Interviewer: The target is a Calx-beta domain-containing protein from Cohnella: MRRSILGFAFSSLIYILLTGCNPEPQVKSSDIDQIKIELIETSIMPQGIAYSLKLKNLSQFTIAQNNVYISYPIKTSTGSMSNPFKIEAKNNKLQIGSEEEIILAAFAPIEIYEGNPKLDTENFYVEIVGYIEELKETRRFQKIGGLEFFK

The starting minibinder, our first template, is: MKLSEEQDLELLEMALEALDAYIEKKGLGGVDSVYIVRVRVNEDGSVDIAPSLDESGSFLGVPPNTYYFMWRRVAV

Predicted complex (target, then binder):
């Protein structure tokens, strides 16, 4: 008799039904699109440029850990590209729950952009790197772009 | 191995110039576009660079040694 084969088939069917009934919500890259960042204020000073940013987590998930940066894109003949040199925003929180918002501050010292016509100081990029829900590699995310990417 | 910020920028510029040349060669540059370049820095200091056509700028499951850089192309 093939009792172990029959038992295996039955157990596999039950396992499939159980795992299919109550799936936990999967995080998708489209959930990262629900992290919103807007410019509140720009203050130009002799020593540099200060920015005030509002971050809103409109996703259903907690941002478990994050860093936010700004950078001045490098102009090219056909557009612009990310600048690996970036400035970290301050006043951040370790965790940002669903529907929470925070105010961040960033300061670009004049030395960063003065005398460099390749840098686009008017259309800066924003970058957030962090973890959704859990501090593990499959939950690590990055979002980068101009402010329009964060609307 | 760790590259300097200047070396990272030079590498990125070279990668984007190659992508731009490819886009022009294939006649794909007639509209505003967003292109992503994935850069992976290996333990031995070598760097893997690959284009991505994901226009969202949002990436999930990003290993710590992997970086995404954005290139925005403006139609002329």

Designer: All structures and outcomes here are computed predictions, with nothing measured.

Interviewer: The first variant makes R72I and R73H in the binder's fourth strand. R72 pairs with the backbone of target S80, rests against Y125 and forms a salt bridge with E148, while binder R73 hydrogen-bonds to target T78. What happens?

Designer: It ranks lower, and no reliable binding arrangement emerges. Isoleucine cannot form a salt bridge and histidine is shorter than arginine, so lost polar contacts may be responsible, though neither substitution is isolated.

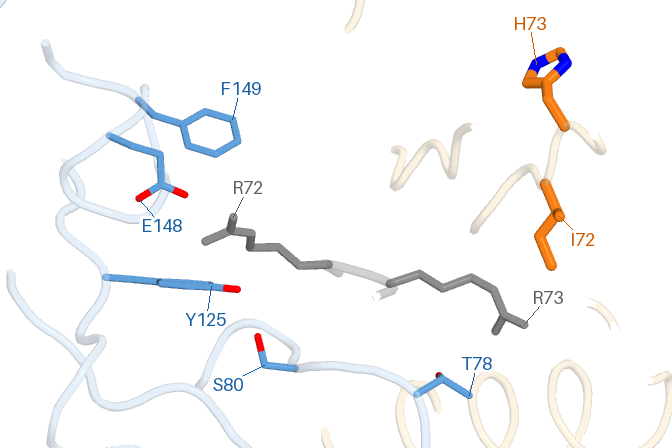
R72I and R73H overlaid on the template's pose near target T78, S80, Y125 and E148, with old side chains gray, new ones orange and target residues blue. These views use one predicted model apiece and draw its polar contacts as dashes; the text goes by what most predictions agree on, which may be fewer bonds.

Interviewer: What about R72Q, together with L16I in the first helix, where leucine touches target M81?

Designer: The ranking is about the same, so the template stays. I16 still meets M81. Q72 keeps the backbone pairing and hydrogen-bonds to target S80 and Y125, which suggests that a neutral polar side chain can make up for the missing salt bridge.

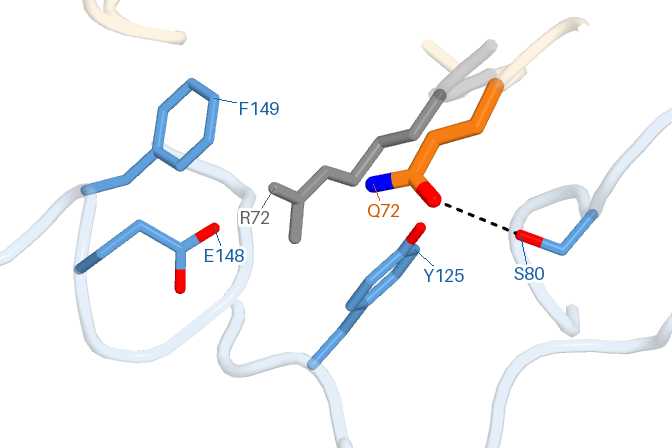
R72Q beside target S80, Y125, E148 and F149.

Interviewer: Next come F59M and V62N. F59, in the binder's third strand, pairs with the backbone of target Q142. V62, in the following loop, makes backbone hydrogen bonds to target R140 and leans on F141.

Designer: The calculation disfavors this pair and cannot place the binder with confidence. Putting polar asparagine against the ring of F141 is a plausible cost, but the methionine could contribute too.

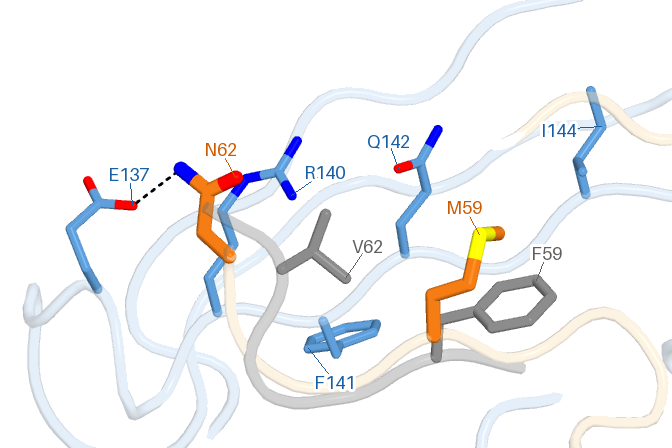
V62N and F59M near target R140, F141 and Q142.

Interviewer: Suppose V62E comes with L60D, F69M and V74T. Binder L60 nestles among target V27, K28, S29 and R139; F69 touches target S82; and V74 pairs with the backbone of target T78.

Designer: That combination is computed to be unfavorable, with an uncertain pose. Carboxylates are costly to shield from water, so they may fit poorly where leucine and valine lay against the target, even with positive residues nearby.

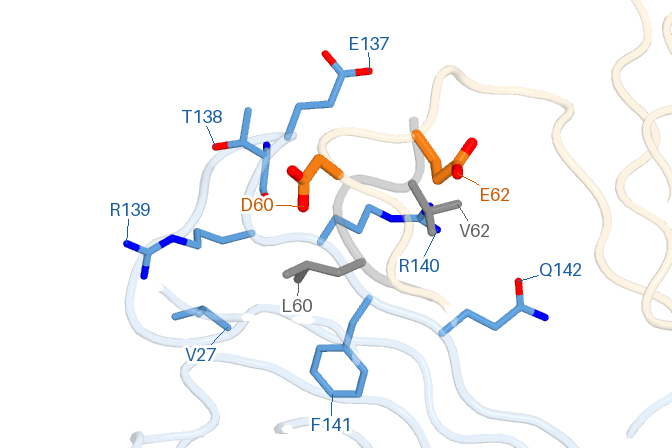
L60D and V62E overlaid on the template's pose near target V27, R139, R140 and F141.

Interviewer: How do L12E and F59R fare? The helix residue L12 contacts target P84, and F59 holds target Q142 through its backbone.

Designer: They rank roughly level with the template and are not kept. E12 only grazes target M81 and P84, binder D8 and L9 lose P84, and F69 loses target S82. R59 preserves the backbone bond, which probably depends little on the side chain.

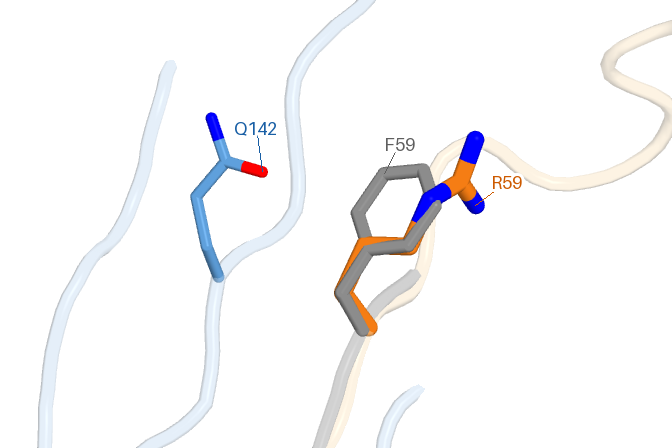
F59R beside target Q142.

Interviewer: Now G57E and M70H. The binder's G57 pairs with the backbone of target I144. Its M70 bonds to target S82 through the backbone and lies against Y125, G145 and F149.

Designer: This variant ranks lower, and its placement is unresolved. Histidine may suit that largely aromatic patch less well than flexible, nonpolar methionine, or the loop may need glycine's small size and freedom.

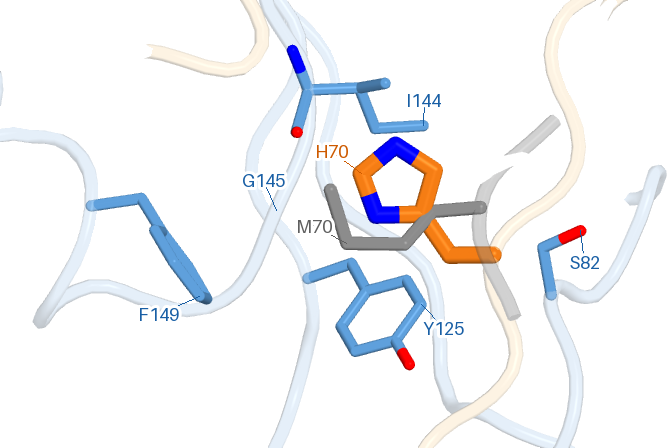
M70H among target S82, Y125, G145 and F149.

Interviewer: And D8K with P64E? D8 sits on the helix against target P84, while the loop residue P64 just brushes target E137 and R140.

Designer: The calculation strongly favors them, and this becomes the template. K8 still touches P84, and E64 now rests against R140. Binder L12 also gains target M81, and R72 adds a hydrogen bond to target Y125. Glutamate beside arginine offers complementary charge, and removing proline may relax the loop, but the gain belongs to the pair.

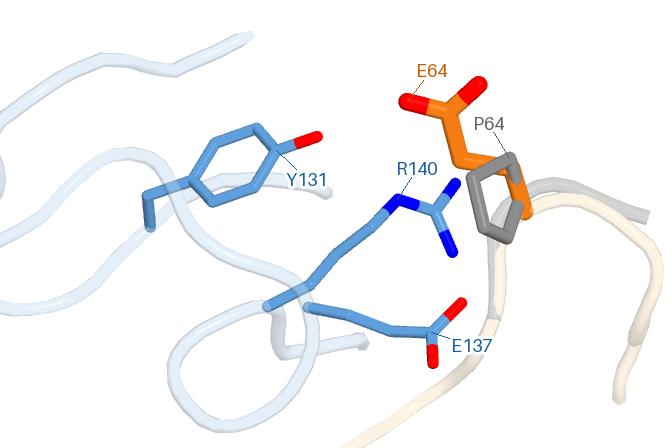
P64E near target Y131, E137 and R140.

Interviewer: On that template we have D20P and F59L. D20, in the helix, hydrogen-bonds to target T78, and F59 has its backbone bond to target Q142.

Designer: These rank far lower, without a dependable pose. Proline removes the side chain's hydrogen-bonding group and lacks the amide hydrogen a helix uses, which makes it the likelier cause.

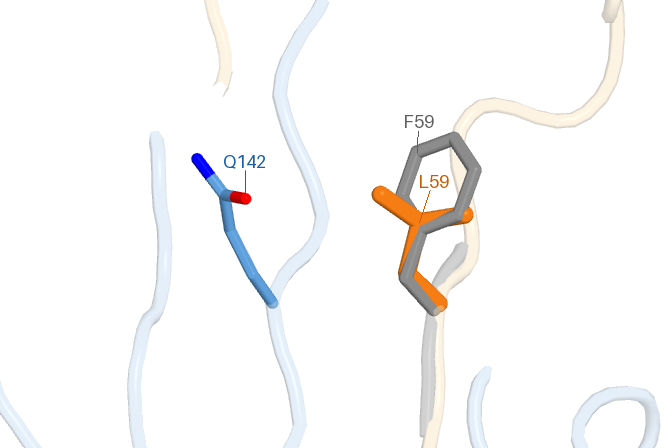
F59L next to target Q142.

Interviewer: Take E6A, L9A, P63N and Y67A. E6 skims target F85, and L9 meets target P84. P63 touches target E137 and bonds to R140 through its backbone, while Y67 has no consistent target partner.

Designer: The set is computed to be very unfavorable, leaving the complex poorly defined. The alanines remove packing surface, possibly within the binder too, and asparagine may loosen a loop that proline held in shape.

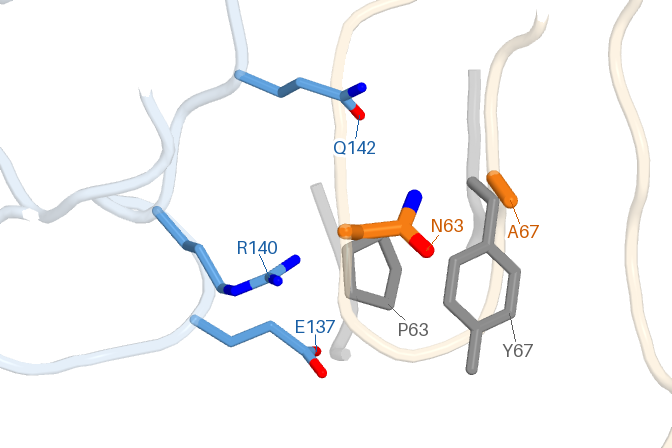
P63N and Y67A overlaid on the template's pose near target E137, R140 and Q142.

Interviewer: What of E17K, Y68N, M70P and V74K? E17 makes no lasting target contact, and Y68 touches and hydrogen-bonds to target Q142. M70 links target S82 with the aromatic patch, and V74 lies along target T78.

Designer: They are heavily disfavored by the calculation, and no trustworthy contacts can be read. Proline could disturb the fourth strand's pairing while removing methionine's reach, although the other substitutions cloud that explanation.

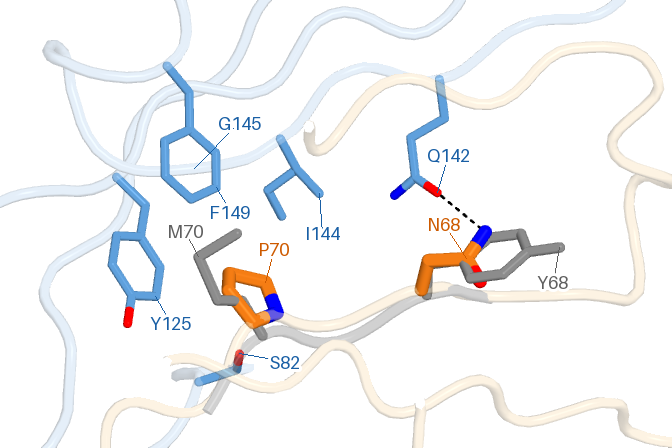
M70P and Y68N near target S82, Y125, Q142 and F149.

Interviewer: Then there are L9I, S56T, L60V and F69K. L9 contacts target P84, S56 lightly touches target K143 and F149, L60 occupies the site around target V27, and F69 meets target S82.

Designer: This ranks much lower, with no settled arrangement. Isoleucine, threonine and valine all branch close to the backbone, so these mild-looking changes alter shape. Valine may fall short of the surface leucine reached, and lysine may be a poor replacement for the ring.

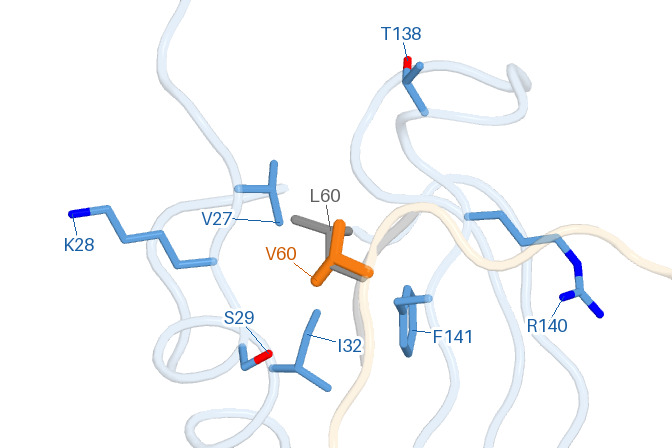
L60V among target V27, K28, S29 and I32.

Interviewer: How about W71F and R72N? W71 lies against target M81. R72 has its backbone pairing with target S80, its contacts with Y125 and its salt bridge to E148.

Designer: The pair ranks far higher and becomes the template. F71 keeps M81, N72 keeps the hydrogen bonds to S80 and Y125, and binder R73 gains one to target T78. The salt bridge goes, binder E13 and L16 lose target M81, and V62 loses target F141. Smaller side chains may let the strand settle better, but the contacts alone don't explain so large a gain.

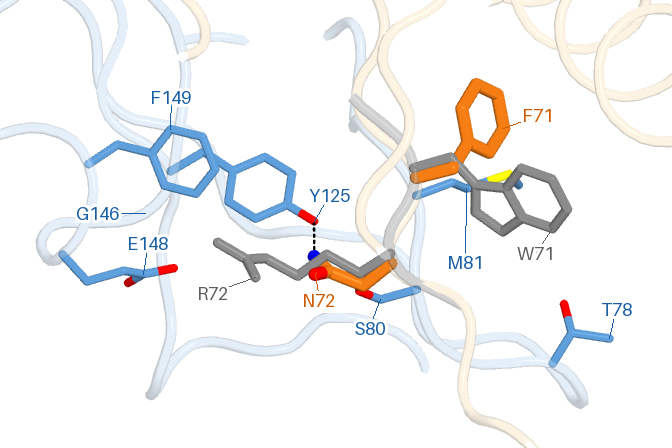
R72N and W71F near target S80, M81, Y125 and E148.

Interviewer: F59L appears again, now with I36Y. I36, in the binder's first strand, scarcely reaches target I144, and F59 still pairs with target Q142.

Designer: The calculation is essentially indifferent, so neither is carried forward. Y36 contacts I144 and hydrogen-bonds to its backbone, and binder Y68 and M70 also reach I144. However, binder S56 and S58 lose their bonds to target K143, perhaps cancelling the gains. L59 keeps its pairing, which points to D20P as the earlier problem.

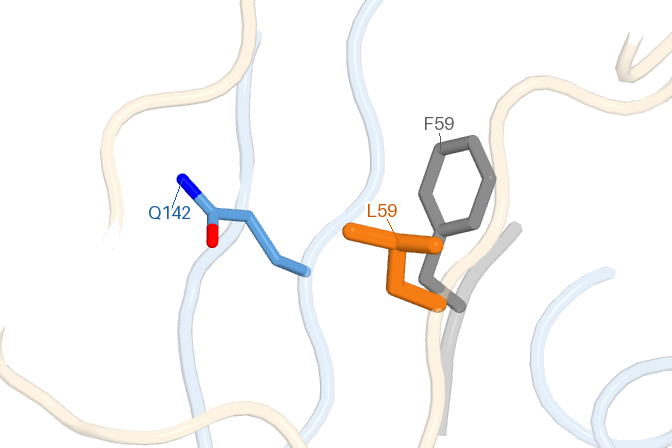
F59L alongside target Q142.

Interviewer: What if F59Y, at that same backbone contact, accompanies S56R? The backbone of S56 hydrogen-bonds to target K143.

Designer: The ranking hardly moves, and the template stands. R56 exchanges that bond for a salt bridge with target D33, apparently an even trade. Y59 pairs with target Q142 just as phenylalanine, arginine and leucine do.

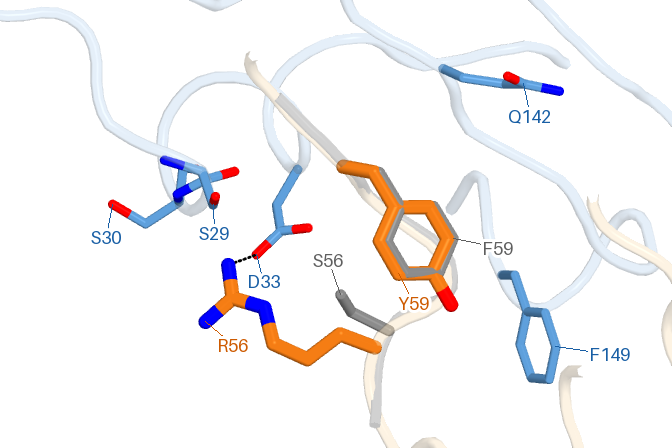
F59Y and S56R near target D33, Q142 and F149.

Interviewer: Consider Y68I with M70P. Y68 rests on target Q142, while M70 bonds to target S82 and touches Y125, G145 and F149.

Designer: This is computed to be unfavorable. I68 touches target Q142 and I144. P70 retains backbone pairing with S82 and contacts Y125 and I144, but loses the additional bond to S82 and no longer reaches G145 or F149. Binder R73 also loses its bond to target T78. Proline's short reach and missing amide hydrogen are plausible causes.

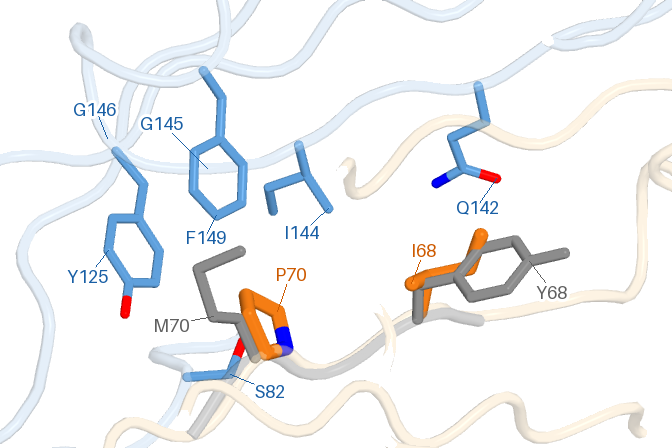
M70P and Y68I among target S82, Y125, Q142, I144 and F149.

Interviewer: Next are L16E, T66V, N72R and V74K. L16 and T66 make only glancing contact with target M81 and Q142, respectively. N72 bonds to target S80 and Y125, and V74 to the backbone of target T78.

Designer: The calculation favors this variant, making it the template. R72 keeps those bonds and restores the salt bridge to target E148, while K74 keeps its pairing and adds target G79. E16 and V66 hardly engage the target. Binder M70 gains target I144, and Y68 loses Q142. The salt bridge may help, but arginine's contribution cannot be separated from the rest.

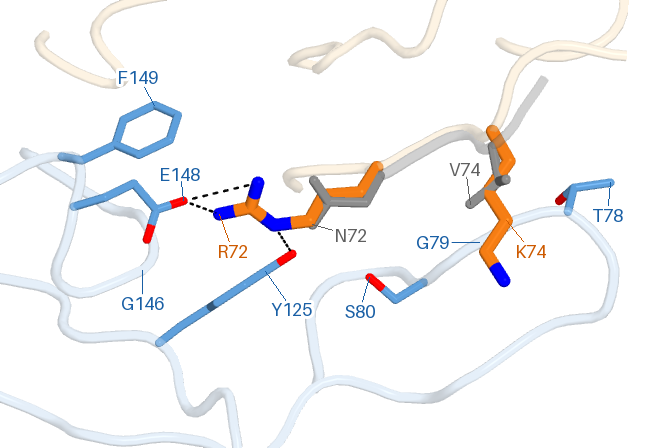
N72R and V74K near target T78, G79, S80, Y125 and E148.

Interviewer: And S58Y, F59M, G61E and K74H? S58 touches target I32 and hydrogen-bonds to D33 and K143. Binder F59, G61 and K74 pair with the backbones of target Q142, R140 and T78, respectively.

Designer: They rank far lower, although those pairings survive. Y58 bonds to target S29 and lies against K143, giving up serine's hydrogen bonds. Binder S56 loses its bond to K143, and L60 loses target S29 and R139. M59, E61 and H74 add contact with target Q142, T138 and T78, respectively. Bulky tyrosine probably disrupts a compact polar site, though losing glycine may also matter.

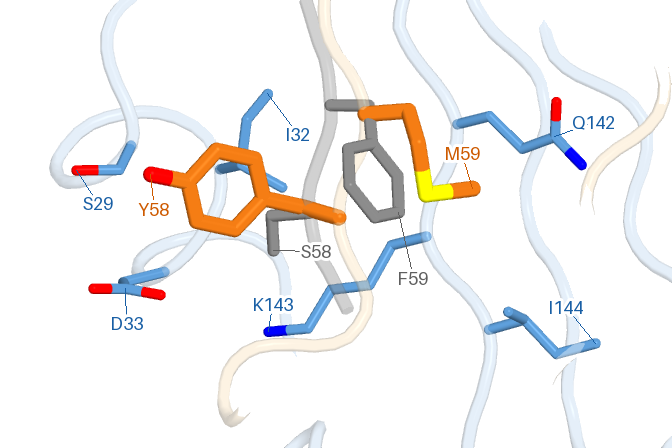
S58Y and F59M near target S29, I32, D33, Q142 and K143.

Interviewer: Which design ranks highest overall?

Designer: The one carrying D8K, L16E, P64E, T66V, W71F and V74K, with arginine back at 72. It ranks far higher than the start, and its interface is confidently predicted. Its sequence is: MKLSEEQKLELLEMAEEALDAYIEKKGLGGVDSVYIVRVRVNEDGSVDIAPSLDESGSFLGVPENVYYFMFRRKAV

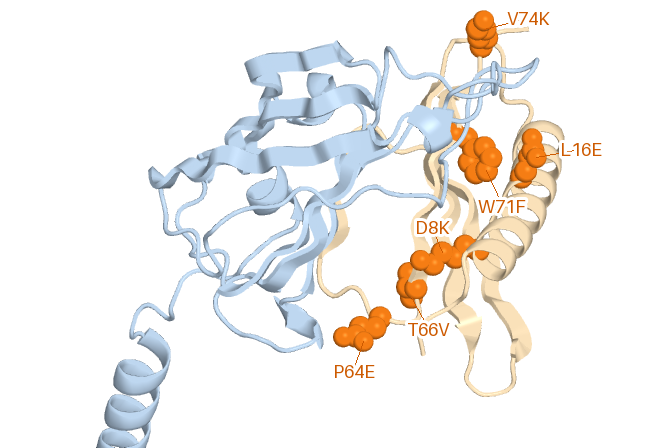
The whole final complex, with the target pale blue, the binder pale orange and side chains that differ from the start as orange spheres.

Interviewer: So what does this target want from a binder?

Designer: The predictions favor backbone pairing along two stretches: binder 57 to 62 against target R140 to I144, and binder 70 to 74 against target T78 to S82. The helix adds contact with target M81, P84 and F85.

Because substitutions came in groups, side-chain preferences are inferences. The first binder stretch appears to suit glycines at 57 and 61, a small hydrogen-bonding serine at 58, nonpolar leucine at 60 and valine at 62, followed by proline. Position 59 tolerates varied chemistry. Glutamate at 64, beside target R140, is favored together with lysine at 8.

The second appears to suit methionine at 70 for target Y125 and F149, phenylalanine at 71 for target M81, a hydrogen-bonding residue at 72, arginine at 73, and lysine or valine at 74. The predictions disfavor variants with proline at 20 or 70, bulk at 58, a shorter side chain at 60, or polar replacements at 60 and 62.